# Fitting a minibinder to an NTF2-family protein

A tyrosine, with a large aromatic ring and a hydroxyl group, sits on one strand of this target, a nuclear transport factor 2 (NTF2) family protein from Dialister. The site around it spans strands, loops and a helical stretch. All structures and binding outcomes described here came from computation, and none was measured.

Target sequence: MSLEMLEEKEAIRELMDRFSCLECDIEGQSRFFTEDCLIRIHAGGEVTMEMKGREEMVRKFSGFASSVKASHHMNGQQVIEIHGNTATDTHYCRTVLLISMNGKDYFYDHYLRYEDQLVKTGGLWKIAVRDQYFVMSERREKI

Starting sequence of the 74-residue minibinder: NDDDDDDVYGGFYFDLYILGQVLSDLKSGKKSVKDYSDDEKKEINDAIDRVQKALDKMGDSNKVVEKLKKAFKN

Backbone model:
Amino acid sequence: MSLEMLEEKEAIRELMDRFSCLECDIEGQSRFFTEDCLIRIHAGGEVTMEMKGREEMVRKFSGFASSVKASHHMNGQQVIEIHGNTATDTHYCRTVLLISMNGKDYFYDHYLRYEDQLVKTGGLWKIAVRDQYFVMSERREKI
Amino acid sequence: NDDDDDDVYGGFYFDLYILGQVLSDLKSGKKSVKDYSDDEKKEINDAIDRVQKALDKMGDSNKVVEKLKKAFKN
């Protein structure tokens, strides 16, 4: 693997970590996507939601984000393949959210897999297509 | 000042996770509607209702929710 290839993989790895560090800053997260991006949410083998473009991403995620009292995203294993100015990235993220519902606090524990297709434009990697899988999820009341 | 603290969005993605699994089981034939207990049907219908409220606020529709309404609301 060349130094250039290693640097490109590191740039993509850092992009995903910066995305996750933004937590519920959806507007900030949207800047890692192409303007005409496609995002699909998968659960139970079904596409349960689809967003086309940054504007739709922000609109559909921001309502949810406003309900979150605290969040913790932890990125796991990541496999990156680079093909010139395109790339794929498969990575896992465990997301734990604290959300109030009917006067009670709940932990939502999501085990996510992202399958991302990226393009390099203007010297920067951007996510063009994201398939987000809810691999498994749990809800428990905070005691 | 009308503040809806009803957590319209709070469990949205978890509810979609549950409903996606239910729809997948129905489509594959792994389960039929009659295989769900009354308690399970109530939980599914409550999840449908919560997701529908959030979708209404977003101005959206959802194929999973529409299919499950047809299966469980009648």

Each mutant was made from the working design, the best one up to that point, and compared with it. Substitutions always refer to the binder, whose first helix supplied most of the starting interface.

## The first helix and the surface around Tyr108

The first mutant combined Gly10Tyr, Phe14Tyr and Met58Tyr. Gly10 had grazed the target's Phe64, Ser67 and Ile99, Phe14 had lain against its Tyr108, His110 and Ser137 to Arg139, and Met58 had touched its Met49 and Arg59. Predicted binding was greatly reduced. Tyr10 reached the target's Ser100 and Met101, while Tyr14 lost His110 and Tyr58 left Met49. The added bulk may have kept the helix from seating properly.

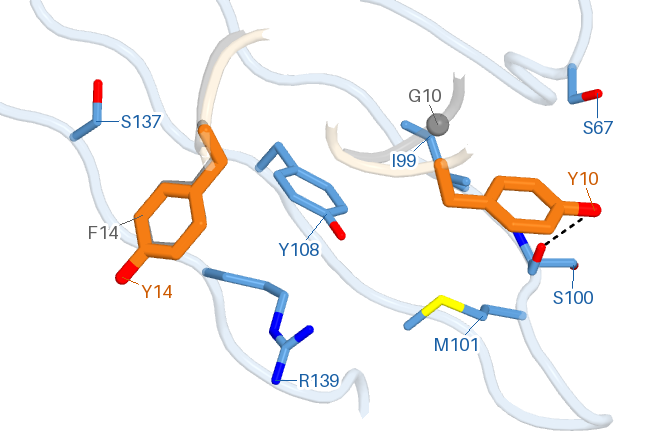
Gly10Tyr and Phe14Tyr near the target's Ile99, Met101 and Tyr108, with old side chains gray, new ones orange and target residues blue. The close-ups each come from a single predicted structure, whose polar contacts are dashed; the discussion ignores those that don't recur across predictions.

Phe14Tyr was then paired with Gln21Lys, at a position that only brushed the target's Ala43 and Gly44. Predicted binding was essentially unchanged. Tyr14 kept the ring's contacts except the target's His110, and Lys21 stayed peripheral. The extra hydroxyl seemed tolerable, pointing to position 10 or 58 as the earlier problem. The starting design was retained.

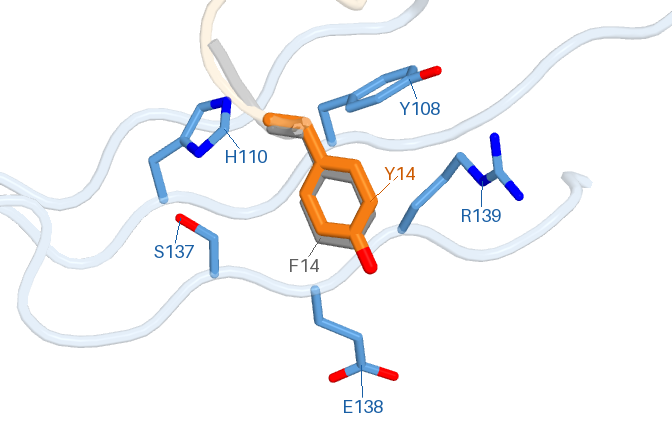
Phe14Tyr among the target's Tyr108, His110 and Arg139.

Next came Gly11Asn and Phe12Leu. Gly11 had scarcely reached the target's Met101 and Tyr108, and Phe12 had rested on its Met49. The modelled interface improved, and this became the working design. Asn11 packed against the target's Met101 and Tyr108 and hydrogen-bonded to Tyr108 and Arg139, while Leu12 hardly met Met49. A short amide that both fills space and satisfies polar neighbours is a plausible explanation, though neither substitution was tested alone.

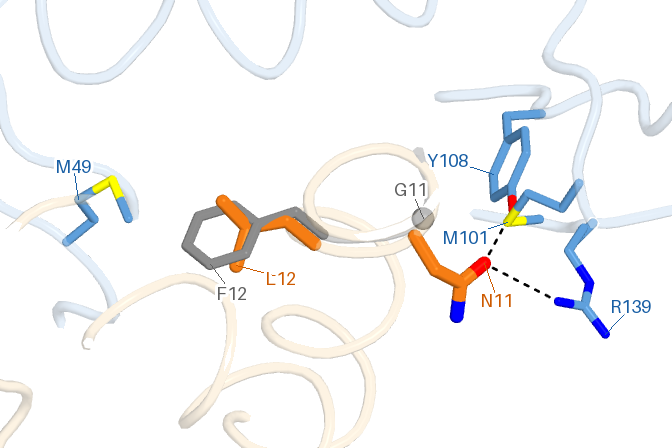
Gly11Asn and Phe12Leu with the target's Met49, Met101, Tyr108 and Arg139.

Asp7Tyr and Lys27Arg replaced an aspartate lying on the target's Met101 and a lysine salt-bridged to its Glu46. Predicted binding was sharply reduced. Tyr7 still touched Met101 and Arg27 kept the salt bridge, so the contacts offer little explanation.

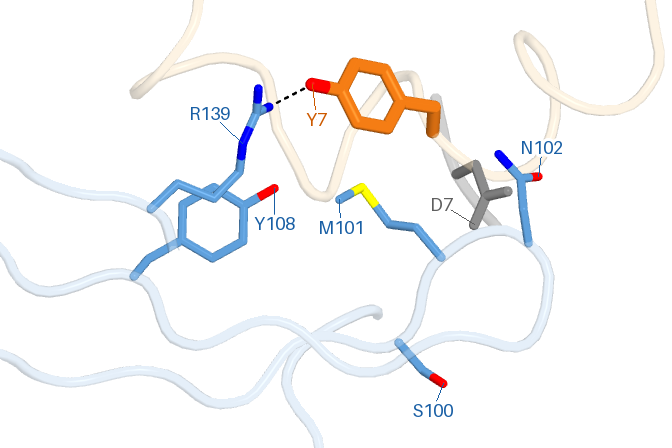
Asp7Tyr near the target's Met101, Asn102 and Tyr108.

## The hydrophobic patch and the strand edge

Tyr13Ser, Leu16Phe and Met58Phe were made together. Tyr13 had nestled among the target's Met49, Phe61, Phe64 and Phe134, Leu16 had touched its Thr48, and Met58 its Arg59 and Lys60. The modelled interface deteriorated badly. Ser13 hydrogen-bonded to the target's His110 but kept only Phe134 from that patch, while Phe16 added Met49 and Phe58 kept the same partners. Removing a ring from such hydrophobic surroundings was probably costly.

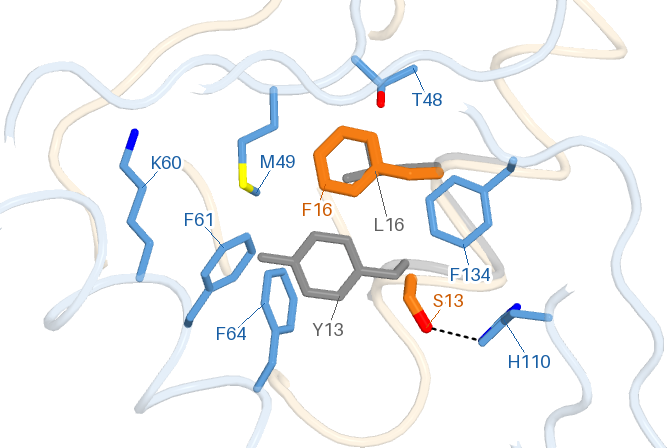
Tyr13Ser and Leu16Phe with the target's Thr48, Met49, Phe61, Phe64 and Phe134.

In Gln21Phe with Met58Tyr, the old glutamine had rested on the target's Gly44, and the methionine had packed on its Lys60 and formed a backbone hydrogen bond with Arg59. Predicted binding was reduced. Phe21 added the target's Ala43, and Tyr58 bonded to the Lys60 backbone instead. Binder Asn11 lost its bond to the target's Arg139 and binder Tyr13 left Met49, suggesting that the new rings disturbed the central fit.

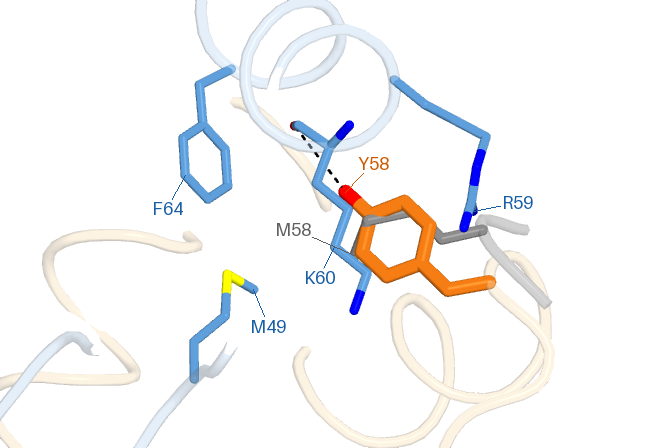
Met58Tyr beside the target's Met49, Arg59 and Lys60.

Another mutant carried Tyr17Thr, Gln21Met and Val64Arg. Tyr17 had covered the target's Ala43, Met136 and Ser137, bonding to the Ser137 backbone, while Gln21 touched its Gly44 and Val64 its Thr48. A large reduction in predicted binding followed. The binder could not be placed reliably, so no new contacts could be read. Losing the broad Tyr17 ring is one possible cause, and putting a long, charged arginine at a small packing position is another.

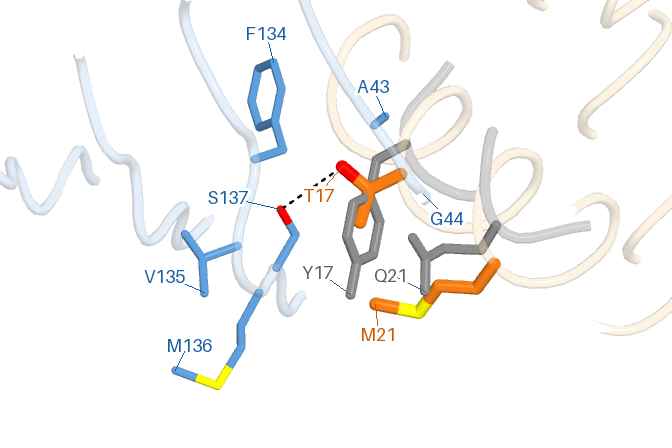
Tyr17Thr and Gln21Met with the target's Ala43, Gly44, Met136 and Ser137.

Ser24Pro and Lys27Glu altered a serine hydrogen-bonded to the target's Gly44 backbone and the lysine paired with its Glu46. The modelled interface deteriorated severely. Pro24 touched Gly44 without the hydrogen bond, and Glu27 held no lasting contact. Proline tends to disrupt helices, and the charge reversal turned an attraction into a likely repulsion.

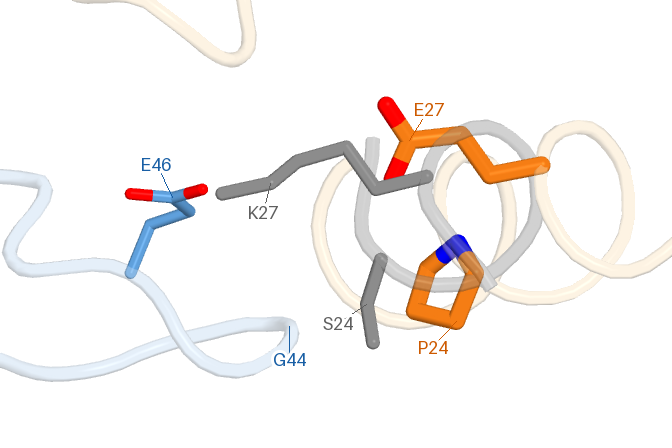
Ser24Pro and Lys27Glu near the target's Gly44 and Glu46.

Gly10Phe, Tyr13Gln and Phe14Arg changed the glycine skirting the target's Ser67 and Ile99, the tyrosine in its hydrophobic patch and the phenylalanine on its Tyr108. Predicted binding was heavily reduced, and no dependable arrangement of the complex emerged. Making both central rings polar while enlarging position 10 probably spoiled the fit, and Arg14 may also have repelled the target's Arg139.

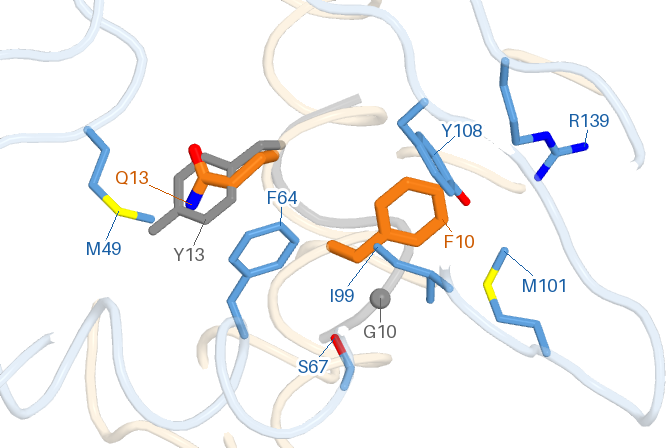
Tyr13Gln and Gly10Phe near the target's Met49, Phe64 and Ile99, with the mutant laid onto the earlier design's pose.

## The Ser66–Ser67 stretch and the interface margins

Asp6Ala, Ser24Gly and Asn62Ser came next. Asp6 had lacked a stable partner, whereas Ser24 and Asn62 had hydrogen-bonded to the backbones of the target's Gly44 and Thr48, respectively. Predicted binding was improved, making this the working design.

Ala6 packed against the target's Ser67, and binder Asp5 settled onto Ser66 and Ser67, hydrogen-bonding to Ser66. Ser62 preserved the Thr48 bond, but Gly24 gave up the Gly44 bond and binder Tyr17 lost its bond to the target's Ser137. Small, helix-favoring alanine may have let the start of the helix lie closer, although its contribution was not isolated.

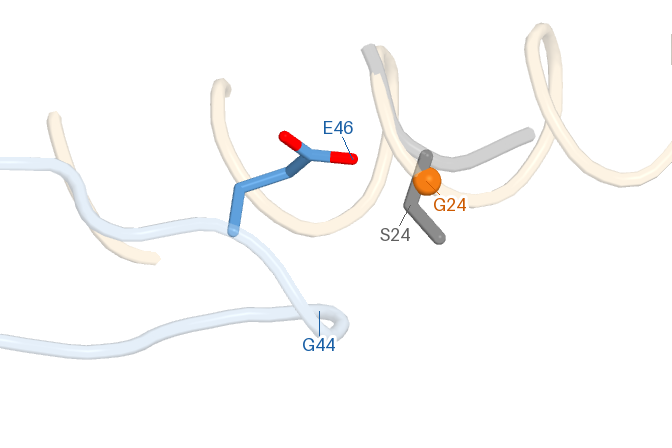
Ser24Gly beside the target's Gly44 and Glu46.

Gly10Trp, Gly24His and Lys27Asn replaced a glycine close to the target's Ser67 and Ile99, another skimming its Gly44 and Glu46, and the lysine paired with Glu46. The modelled interface deteriorated markedly. Trp10 lay on the target's Met101, Tyr108 and Arg139, and His24 and Asn27 hydrogen-bonded to Glu46. These contacts apparently did not offset losing the salt bridge and binder Asp5's hold on the target's Ser66 and Ser67.

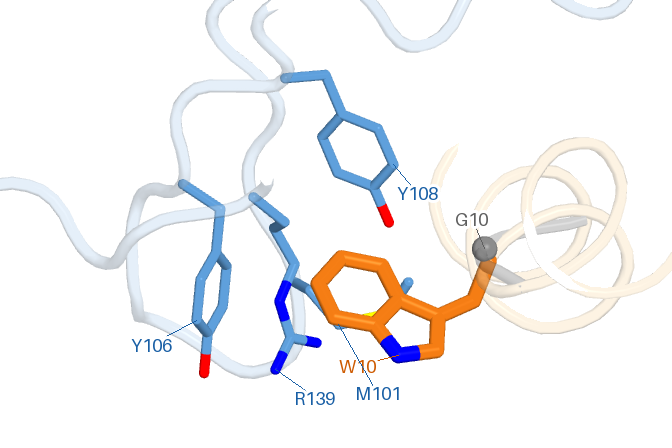
Gly10Trp near the target's Met101, Tyr108 and Arg139, with the old binder laid onto the new pose.

Gly10Lys and Phe14Val changed that same Gly10 and the ring spanning the target's Tyr108, His110 and Ser137 to Arg139. Predicted binding was greatly reduced. The binder shifted, with Lys10 on the target's Ser67 and Val14 on its Phe64, Met101 and Tyr108. Valine was probably too small to cover the ring's old surface, and lysine may have pushed the helix aside.

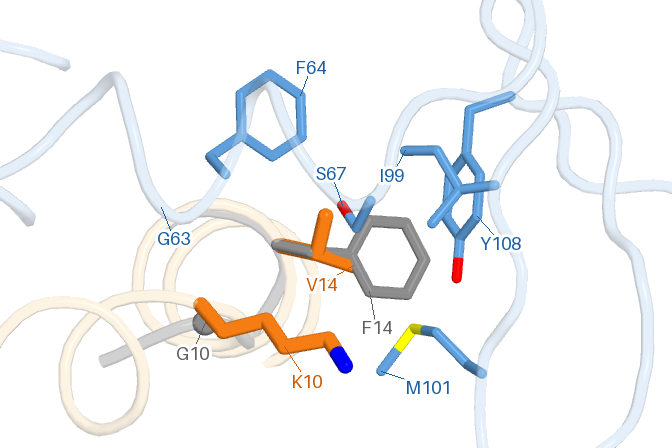
Phe14Val and Gly10Lys with the target's Phe64, Ser67, Met101 and Tyr108, with the old binder laid onto the new pose.

Asn1Tyr was paired with Leu23His. Asn1 had bonded to the target's Ser67 backbone and packed along Ser67 to Lys69, while Leu23 had leaned on its Glu46. The modelled interface deteriorated. Tyr1 retained only the target's Lys69, though His23 gained a hydrogen bond to Glu46. The compact amide may have suited the backbone there better than a ring.

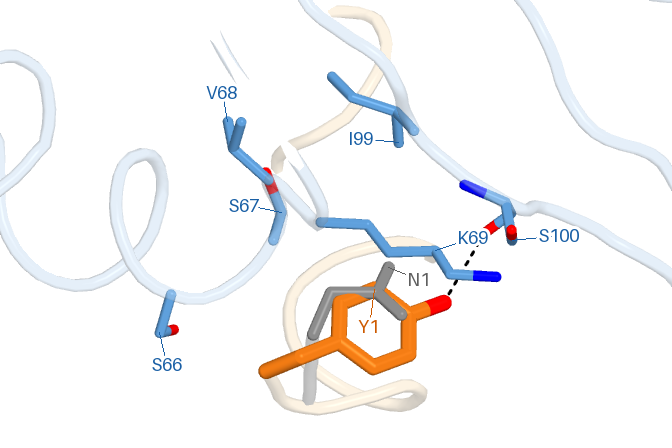
Asn1Tyr near the target's Ser67, Val68 and Lys69.

Ala6Asp and Asn11Thr replaced the alanine on the target's Ser67 and the asparagine bonded to its Tyr108 and Arg139. Predicted binding was reduced. Asp6 hardly reached Ser67, binder Asp5 lost its contacts, and Thr11 kept only the target's Met101, presumably being too short for the hydrogen bonds. This was consistent with both old residues helping, without separating their effects.

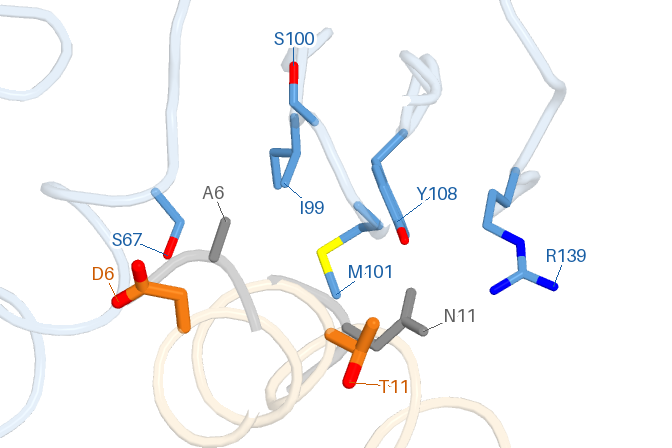
Asn11Thr and Ala6Asp with the target's Ser67, Met101, Tyr108 and Arg139.

Asp5Gln and Gly10Met altered the aspartate bonded to the target's Ser66 and the glycine just short of its Ser67 and Ile99. Here the modelled interface deteriorated. Met10 packed on Ser67 and Ile99, but Gln5 found no steady partner and binder Ala6 left Ser67. Even a flexible side chain at position 10 may have propped this end of the helix away.

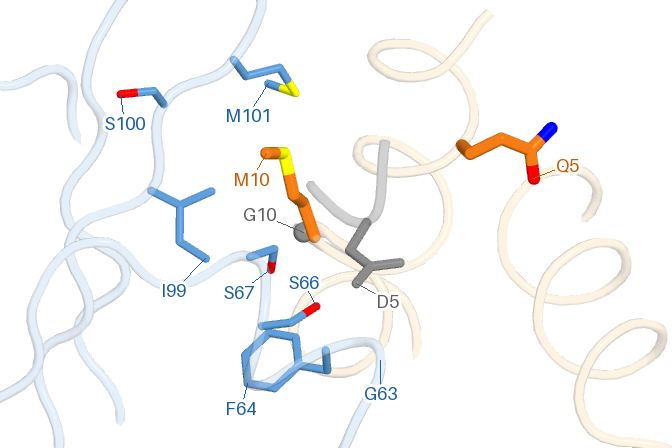
Gly10Met and Asp5Gln near the target's Ser66, Ser67 and Ile99.

Gly10Asn was combined with Asp60Pro, in a binder loop where Asp60 had formed a salt bridge with the target's Lys60. Predicted binding was far lower. Asn10 touched the target's Ile99 and Met101 and bonded to its Ser100 backbone, but Pro60 could not supply the charge pair, and binder Asp5 again came loose. Both crowding and the lost salt bridge could have contributed.

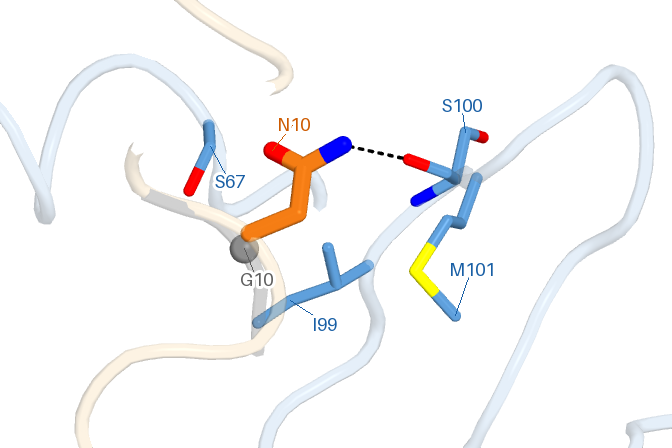
Gly10Asn beside the target's Ser67, Ile99, Ser100 and Met101.

Asp5Asn and Gln21Ile changed the aspartate on the target's Ser66 and Ser67 and a glutamine grazing its Ala43, Gly44 and Phe134. Predicted binding was about the same, and the working design stayed. Asn5 kept the Ser66 hydrogen bond with less packing, and Ile21 remained marginal. Position 5 seemed to need a short hydrogen-bonding group more than a charge.

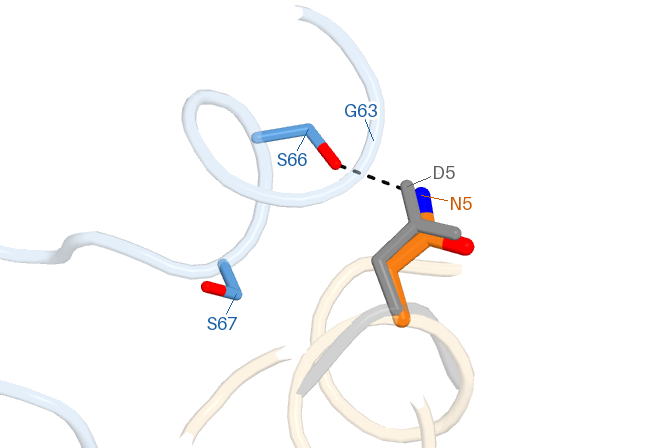
Asp5Asn near the target's Gly63, Ser66 and Ser67.

## The binder's loops and the strand around Thr48

Asn1His, Asp2Leu and Asp60Pro were introduced together. Asn1 had held the target's Ser67 to Lys69, Asp2 had made a backbone hydrogen bond with its Ser66, and Asp60 had paired with its Lys60. The modelled interface deteriorated strongly. His1 disengaged, Leu2 packed on Ser67 without the backbone bond, and Pro60 only brushed the target. Losing polar anchors in separate regions probably added up.

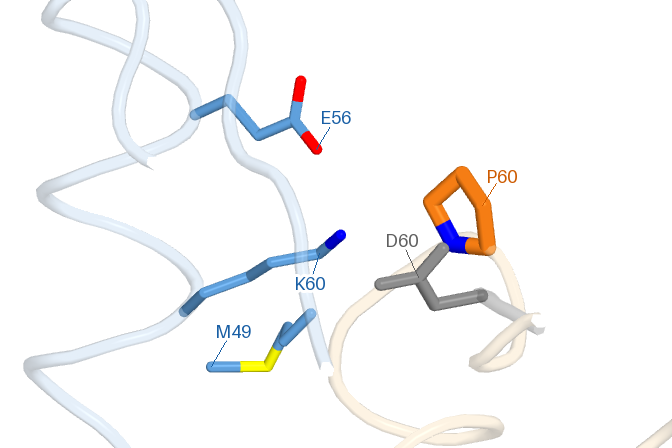
Asp60Pro near the target's Met49, Glu56 and Lys60.

Leu16Tyr and Leu23Glu replaced leucines resting on the target's Thr48 and Glu46, respectively. Predicted binding was much reduced. Tyr16 added the target's Met49, but Glu23 brought a negative charge next to Glu46, and binder Asp5 and Ala6 lost their packing. Repulsion is a likely cause, and the larger ring may also have tilted the helix.

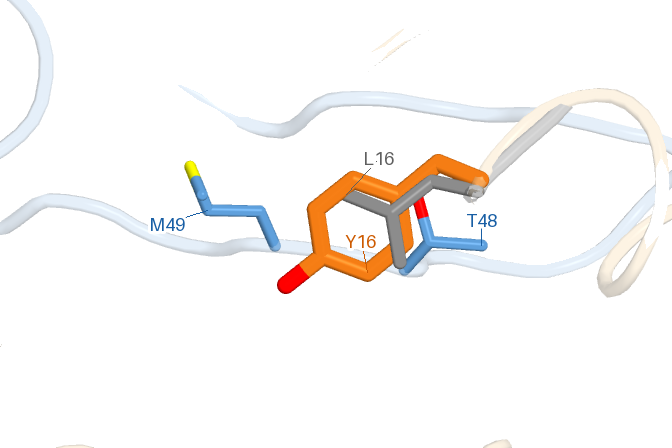
Leu16Tyr against the target's Thr48 and Met49.

## The interface as a whole

The best design carried Asp6Ala, Gly11Asn, Phe12Leu, Ser24Gly and Asn62Ser. Its predicted binding was greatly improved over the start, and its interface was modelled with confidence.

Its sequence: NDDDDADVYGNLYFDLYILGQVLGDLKSGKKSVKDYSDDEKKEINDAIDRVQKALDKMGDSSKVVEKLKKAFKN

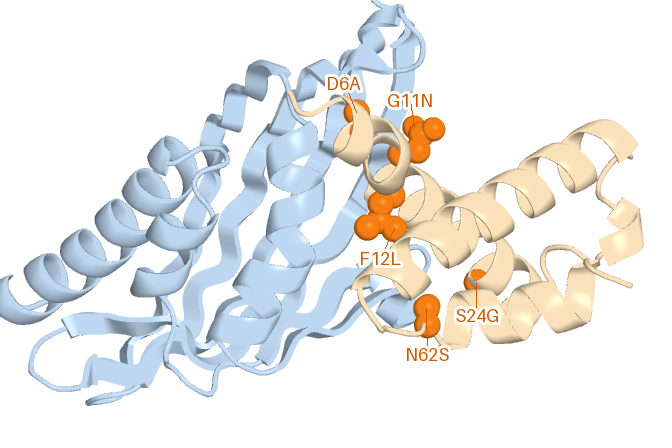
The whole final complex, with the target pale blue, the binder pale orange and side chains that differ from the start as orange spheres.

Because substitutions came in groups, advice on single positions is inference. The predictions favor an aromatic centre on the binder's first helix: Tyr13 in the target's Met49, Phe61, Phe64 and Phe134 patch, phenylalanine or tyrosine at 14 against its Tyr108, and Tyr17 over its Met136 and Ser137. Beside these, they favor Asn11, whose amide reaches the target's Tyr108 and Arg139.

Along the target's Ser66 to Lys69, the predictions favor binder Asn1, Asp2, aspartate or asparagine at 5, and a small Ala6. Elsewhere they favor the charge pairs of binder Lys27 with target Glu46 and binder Asp60 with target Lys60, plus the aliphatic binder residues Leu16, Leu23, Met58 and Val64. Binder position 21 appeared tolerant of lysine or isoleucine.

The predictions argue against shrinking the central rings, adding rings at binder positions 16 or 58, placing acids near the target's Glu46, and putting proline at binder positions 24 or 60. They also favor leaving binder Gly10 alone: every mutant with a side chain there had reduced predicted binding, even when that side chain made new contacts.